Review of a minibinder against a Sphingobacterium ECF sigma factor

The surface covered by the binder was mostly helical, with hydrophobic side chains lying among charged ones. It belonged to an RNA polymerase sigma-70 factor of the ECF subfamily, from Sphingobacterium. All structures were computed, and every statement about binding came from a prediction, not a measurement.

Target sequence: MPLIQIMGTKHTDRNSATDFSQFFDTYKEQVYGYVLTIIKDKTVAEEITQDVFMKLWTVSDLLPTIRNIDNYIFITARNRSLNHLRKVKHDHKALEELRRHLVEAHNPVEEHVLLRDYEHLVERAIAGLSTQRKIVYQLSRDEGLNLNEIAERLQLSPNTVKNHLIAALKHIRQYLEQHGGIAMLLAVFTFL

Starting binder: MSTEELTIKLLFAYAVEMQKLEELFDVIDSEDGVSNEEFDRANSAHQKARKEVKRLKKELRAQ

A model of the two together, with the target as the first chain:
């Protein structure tokens, strides 16, 4: 397949390239079909599908460490498709075609599974924060307070609050990267 | 609103949330440091996008 030949200059091991070819063959039609439910244009859907597998190839050494590979692949495809839609958001025709398409063909089961996995990982990451960083994070995220408002509430300087928030956000990002794997899993975590 | 319309809106709300979160991390990762105003702007934009996602998820579950 041209996609694998185009994608494959990453590593020297012939067994690695053969393994990814079999992986691509297993998933390519499912990914294309899923992308096509979001992106009505066949040419664009092919391009996004190629982009998905190129991304998977760049992290192919990490793929065996992913416990739910089906979820990872479809989240990646969904994220790439949504990024495309974001680029065309000023094109009203594309938005109307998307609306008609999603009415016909969305898959609530896959969406429901993705949301649960994301929520559980985020909950565990938040649980790992120190008590004060958790409080600052929750005031920012759940109550929508800015730095000055949190600083007044907690009797801290706004700069101290900012440092706590930055540390909390970096901790959550790092936790998700470590337990979800690679940069594509980071994109999944930010969607869900 | 219909279930289909809510699903479309939710998909767009997720894309906006991701964009704003990526922008927030770009600000946080800046080598020059980040001012309180710049951080609040990026964090507030992400908060608004996250709230919209939560609102639409709640409406969709009520269907």
């Amino acid at each position: 397949m041209p996609l694998i030949q185009i994608m494959g200059t990453k590593h020297t091991d012939r067994n690695s390239a053969t393994d990814f070819s079999q992986f691509f063959d297993t998933y390519k039609e499912q990914v294309y079909g899923y992308v096509l439910t979001i992106i009505k244009d066949k040419t664009v859907a092919e391009e996004i599908t190629q982009d998905v597998f190129m991304k998977l190839w760049t992290v192919s050494d990490l793929l065996p460490t992913i416990r739910n590979i089906d979820n990872y692949i479809f989240i990646t495809a969904r994220n790439r498709s949504l990024n495309h839609l974001r680029k065309v958001k000023h094109d009203h025709k594309a938005l109307e075609e998307l609306r008609r398409h999603l009415v016909e063909a969305h898959n609530p089961v896959e969406e429901h599974v993705l949301l649960r996995d994301y929520e559980h990982l985020v909950e565990r990451a938040i649980a790992g924060l120190s008590t004060q960083r958790k409080i600052v994070y929750q005031l920012s995220r759940d109550e929508g307070l800015n730095l000055n408002e949190i600083a007044e509430r907690l009797q801290l300087s706004p700069n101290t609050v900012k440092n706590h928030l930055i540390a909390a956000l970096k901790h959550i990002r790092q936790y998700l990267e470590q337990h979800g794997g690679i940069a594509m899993l980071l994109a999944v975590f930010t969607f869900l | 609103m219909s279930t289909e319309e809510l699903t479309i809106k939710l998909l767009f709300a997720y894309a906006v949330e991701m964009q704003k979160l990526e922008e927030l991390f770009d600000v946080i990762d800046s080598e020059d440091g980040v001012s309180n105003e710049e951080f609040d702007r990026a964090n507030s934009a992400h908060q608004k996008a996250r709230k919209e996602v939560k609102r639409l998820k709640k409406e969709l579950r009520a269907q």

The 63-residue binder had two helices joined by a loop. Each round mutated the best design so far, called the template, and was judged against it.

Round 1 made p.Arg50Tyr in the second helix, where the arginine lay against the target's like-charged Arg141. Predicted affinity rose, and this became the template. Tyr50 still packed against Arg141, and the binder shifted, bringing its Phe12 onto target Tyr34 and its Tyr14 into a hydrogen bond with target Glu119. Relieving repulsion while preserving packing probably helped.

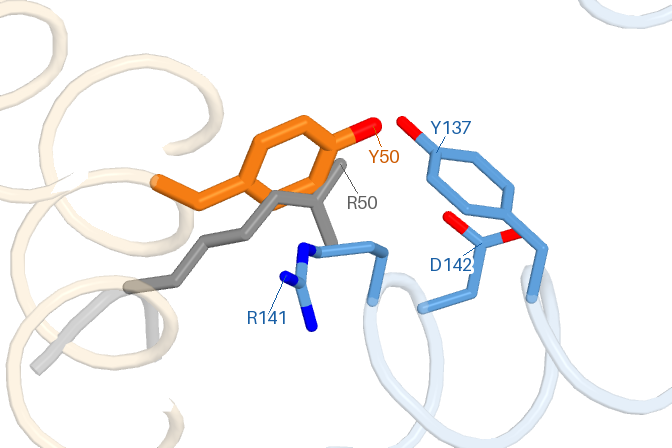
The p.Arg50Tyr site with target Tyr137, Arg141 and Asp142, showing the old side chain in gray, the new in orange and target residues in blue. In every panel, a dashed line is a polar contact in that particular model; the text goes by what most predictions agree on, which may be fewer bonds.

Round 2 tried p.Lys9Glu, at a first-helix lysine that formed a salt bridge with target Asp70. The modelled interaction was about as strong, and the template stayed. The binder moved and Glu9 paired with target Arg99, apparently trading one salt bridge for another.

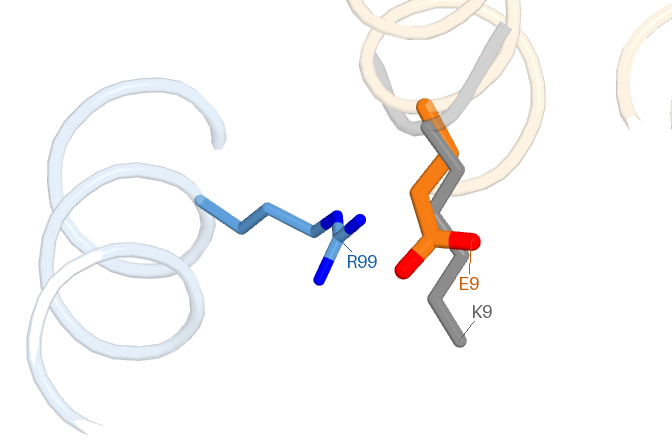
The p.Lys9Glu site with target Arg99, the old binder overlaid on the new pose.

Round 3 combined p.Ala15Arg, p.Met18Ile and p.Tyr50Ala. In the first helix, Ala15 had touched target Tyr34 and Phe189, and Met18 target Leu185 and Phe189; Tyr50 had rested on target Arg141. The calculation disfavored the set, which was dropped. Arg15 added target Leu192, Ile18 kept only Leu185, and Ala50 hardly reached Arg141. Lost packing may have mattered, but no mutation could be singled out.

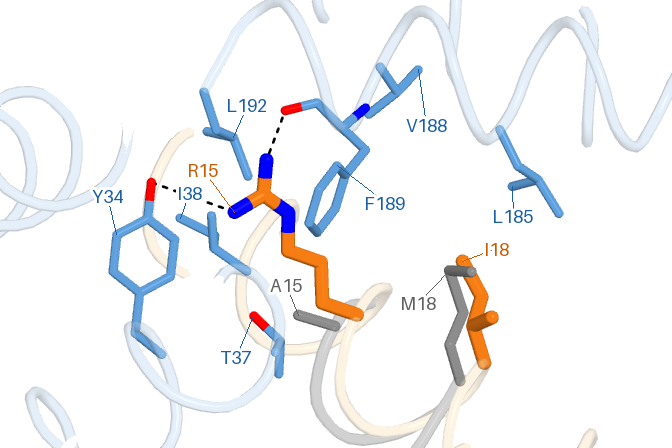
The p.Ala15Arg and p.Met18Ile sites with target Tyr34, Leu185, Phe189 and Leu192.

Round 4 introduced p.Leu21Met in the first helix, where leucine grazed target Leu169. Predicted affinity held steady, so leucine stayed. Methionine made fuller contact with Leu169, seemingly too small a gain to matter.

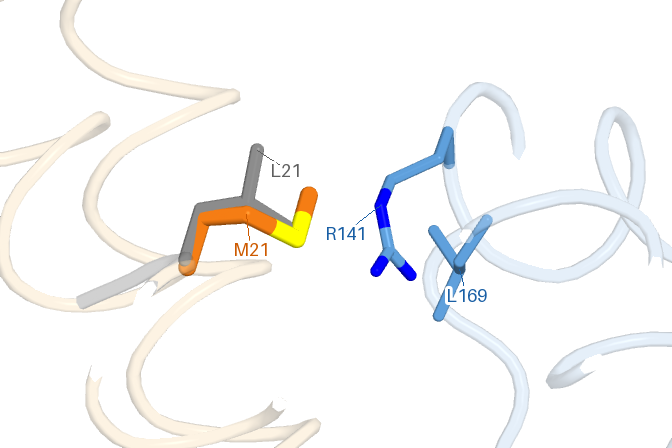
The p.Leu21Met site with target Arg141 and Leu169.

Round 5 tested p.Tyr14Ile. This first-helix tyrosine had lain against target Leu115, Tyr118 and Phe189 and hydrogen-bonded to Glu119. The variant was predicted to bind more weakly and was discarded. Isoleucine made no lasting target contact, probably because it lacked both the ring's reach and its hydroxyl.

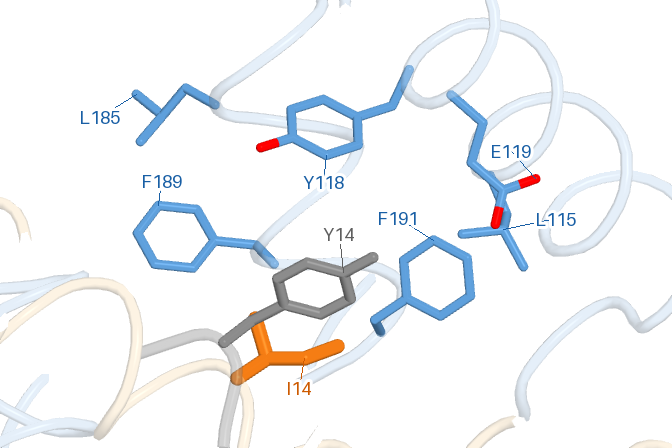
The p.Tyr14Ile site with target Leu115, Tyr118, Glu119 and Phe189.

Round 6 placed p.Leu11Met, p.Met18Ile and p.Glu22Met along the first helix. Leu11 had contacted target Leu115, Val188, Phe189 and Leu192, and Met18 target Leu185 and Phe189, while Glu22 had no consistent partner. The modelled interaction got stronger, and all three joined Tyr50 in the template. In a shifted pose, Met11 only brushed the target, but Ile18 added target Tyr118, Met22 reached target Ile182 and Leu185, and binder Glu17 hydrogen-bonded to Tyr118. Wider coverage of this hydrophobic patch was a plausible cause, though the contributions were not separated.

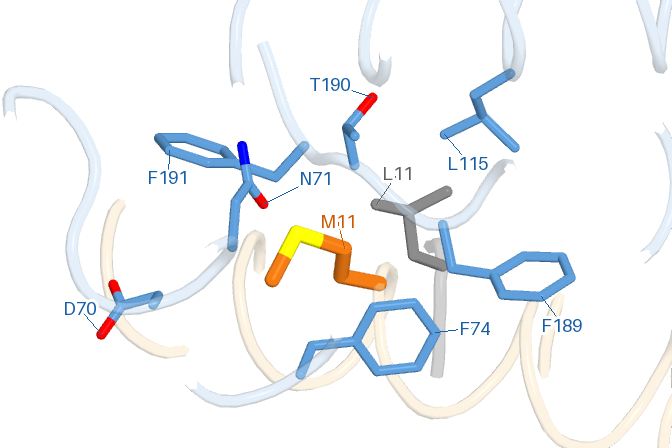
The p.Leu11Met site with target Phe74, Leu115 and Phe189.

Round 7 brought together p.Met11Ile, p.Glu17Phe and p.Leu21Ile. Met11 had skimmed target Phe74 and Phe189, and Leu21 target Tyr118 and Leu169, while Glu17 had hydrogen-bonded to Tyr118. Predicted affinity fell, and the template was retained. Ile11 settled against target Phe189 and Leu192, but Phe17 scarcely met Tyr118 and Ile21 had no regular contact. The lost hydrogen bond and reduced packing by binder Ile18 and Met22 may have outweighed the gain.

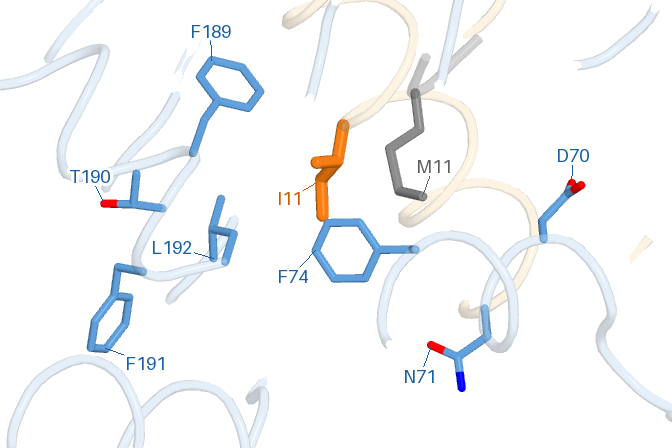
The p.Met11Ile site with target Phe74, Phe189 and Leu192.

Round 8 made p.Ile18Ser, where isoleucine sat among target Tyr118, Leu185 and Phe189. The modelled interaction got weaker, so isoleucine stayed. Serine only grazed target Thr37 and Leu185, and binder Glu17 lost its hydrogen bond as the pose moved. A small polar side chain probably covered this greasy patch poorly.

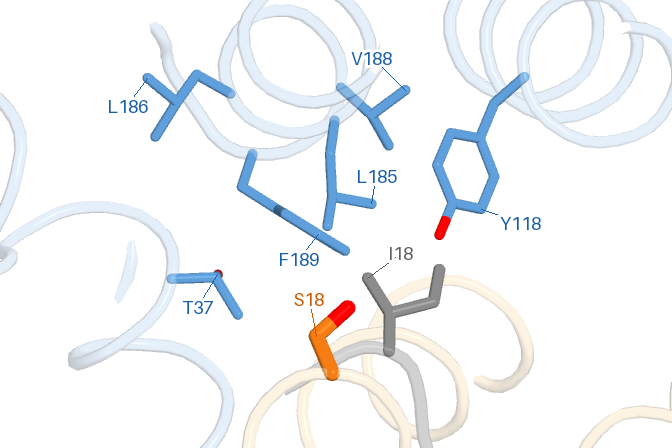
The p.Ile18Ser site with target Thr37, Tyr118, Leu185 and Phe189.

Round 9 tried p.Ser35Gln in the loop, where serine lightly touched target Lys162. The calculation had no clear preference, and the template stood. Although the pose shifted, glutamine touched Lys162 just as lightly, suggesting a peripheral position.

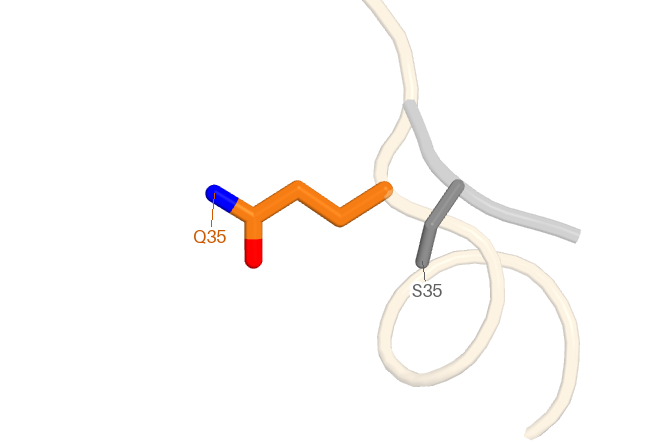
The p.Ser35Gln site, the old binder overlaid on the new pose, with no target residue near enough to draw.

Round 10 combined p.Phe12Gln, p.Ile28Phe and p.Phe39Leu. In the first helix, Phe12 had contacted target Gln30, Tyr34 and Phe74, and Ile28 target Ile166, Leu169 and Lys170. In the second, Phe39 had covered target Leu147, Lys162, Leu165, Ile166 and Leu169. Predicted affinity changed little, and none was kept. Gln12 merely brushed target Arg86, Phe28 added target Arg173, and Leu39 lost Lys162 and Leu169. New packing by binder Phe25 against target Ile172 and Leu176 may have helped offset the losses.

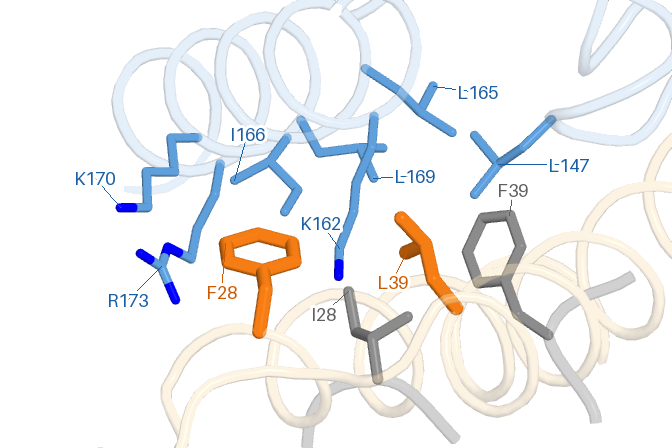
The p.Phe39Leu and p.Ile28Phe sites with target Leu147, Leu165, Ile166, Leu169 and Arg173.

Round 11 tested p.Asn36Phe in the second helix. Asparagine had touched target Leu147 and Lys162 and hydrogen-bonded to Asn159 and Lys162. The variant was predicted to bind about as tightly and was not adopted. The ring lay against all three and target Pro158, so packing apparently compensated for the lost hydrogen bonds.

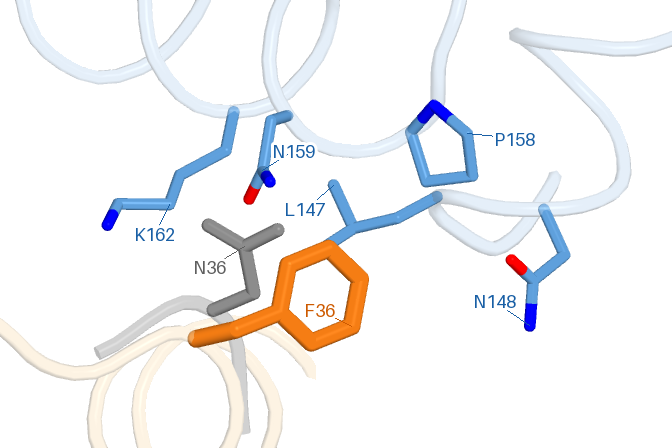
The p.Asn36Phe site with target Leu147, Pro158, Asn159 and Lys162, the old binder overlaid on the new pose.

Round 12 introduced p.Tyr14Leu, where tyrosine now rested on target Leu115 and Glu119 and hydrogen-bonded to the latter. The mutation was disfavored by the calculation and dropped. Leucine contacted only target Phe189. As with isoleucine here, hydrophobicity alone seemed not to replace a long ring with a polar tip.

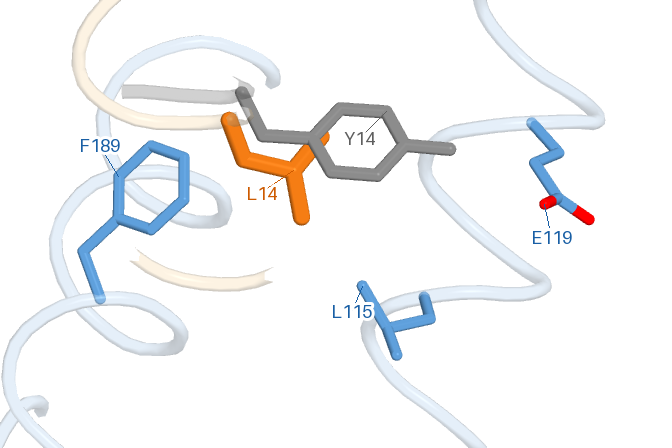
The p.Tyr14Leu site with target Leu115, Glu119 and Phe189.

Round 13 made p.Phe12Tyr, p.Ile18Thr and p.Phe25Leu in the first helix. Phe12 had touched target Gln30, Tyr34 and Phe74; Ile18, target Tyr118, Leu185 and Phe189; and Phe25, target Leu169 and Arg173, with a backbone hydrogen bond to the latter. Predicted affinity fell sharply, and the set was discarded. Tyr12 had no stable contact, Thr18 hydrogen-bonded to Tyr118 but packed only against Leu185, and Leu25 added target Lys170 while losing the backbone bond. Binder Ile28 also lost packing. Several hydrophobic contacts loosening together probably explained the size of the drop.

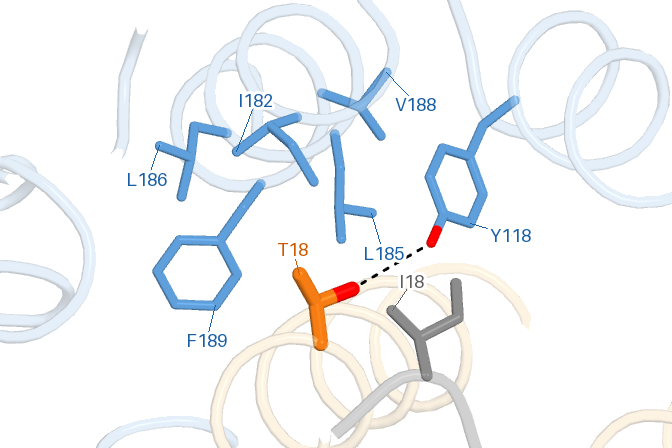
The p.Ile18Thr site with target Tyr118, Leu185 and Phe189.

Round 14 tried p.Ala15Met, where alanine sat against target Tyr34 and Phe189. Modelled binding stayed level, as did the template's sequence. Methionine met target Asn79 instead, and a shift of the binder seemed to accommodate the extra bulk.

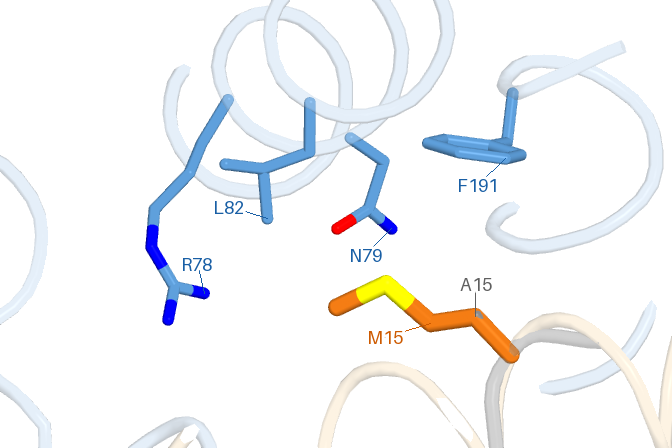
The p.Ala15Met site with target Arg78, Asn79, Leu82 and Phe191, the old binder overlaid on the new pose.

Round 15 placed p.Ile8Lys in the first helix, where isoleucine touched target Asp70. Neither version was clearly favored by the calculation, so isoleucine remained. Despite its complementary charge, lysine formed no persistent contact, suggesting that this position contributed little.

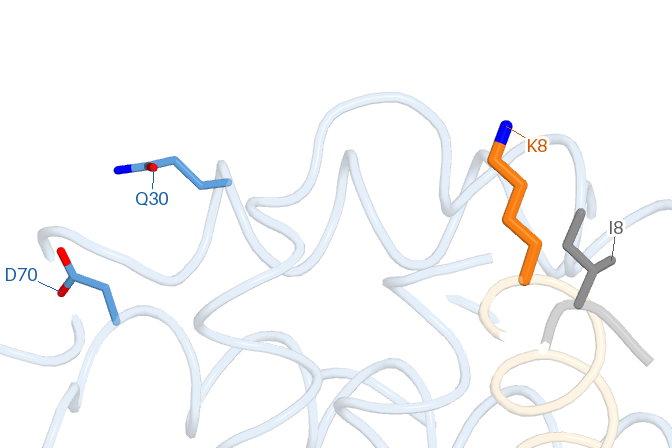
The p.Ile8Lys site with target Gln30 and Asp70.

Round 16 tested p.Val34Leu in the loop, where valine's backbone hydrogen-bonded to target Lys162. Predicted affinity was essentially unchanged, and the template was kept. Leucine lost that bond and only skimmed target Lys162 and Ile166, while contacts elsewhere came and went. The contacts did not clearly explain the even result.

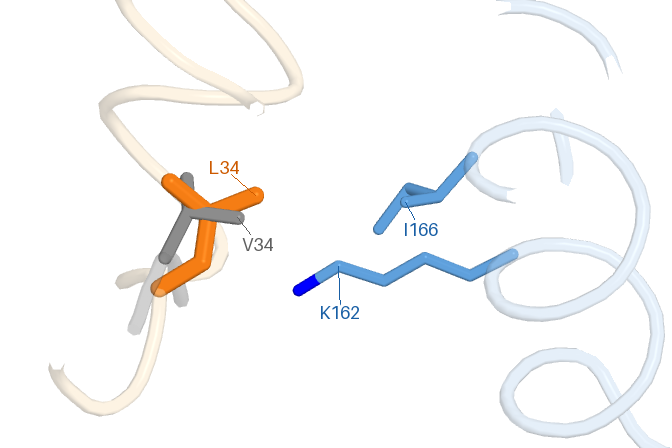
The p.Val34Leu site with target Lys162 and Ile166, the old binder overlaid on the new pose.

The best design came from round 6 and carried p.Leu11Met, p.Met18Ile, p.Glu22Met and p.Arg50Tyr. It was predicted to bind far more tightly than the start, and its interface was modelled with confidence.

Final binder: MSTEELTIKLMFAYAVEIQKLMELFDVIDSEDGVSNEEFDRANSAHQKAYKEVKRLKKELRAQ

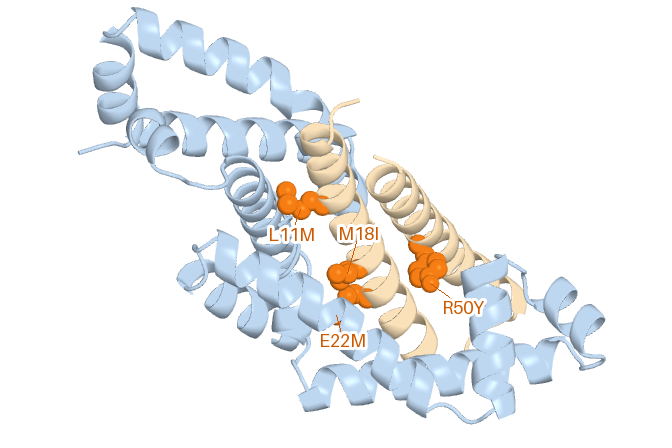
The final complex, with the target pale blue, the binder pale orange and side chains that differ from the start as orange spheres.

Overall, the predictions favored a first helix that laid hydrophobic side chains over target Tyr118, Ile182, Leu185 and Phe189, as binder Ile18 and Met22 did, although their benefit was seen only in combination with Met11. They favored tyrosine at binder position 14, reaching target Glu119, and tyrosine over arginine at position 50, against target Arg141. Binder Phe25, Ile28 and Phe39 covered another hydrophobic patch around target Ile166 and Leu169, but were never mutated alone. The salt bridges from binder Asp29, Lys54 and Lys57 to target Arg173, Asp142 and Glu119, respectively, went untested. Single mutations at binder positions 8, 9, 15, 21, 34, 35 and 36 made little predicted difference. The choices the predictions argued against were a positive charge facing target Arg141, a shorter aliphatic side chain at binder position 14, and a small polar one at position 18.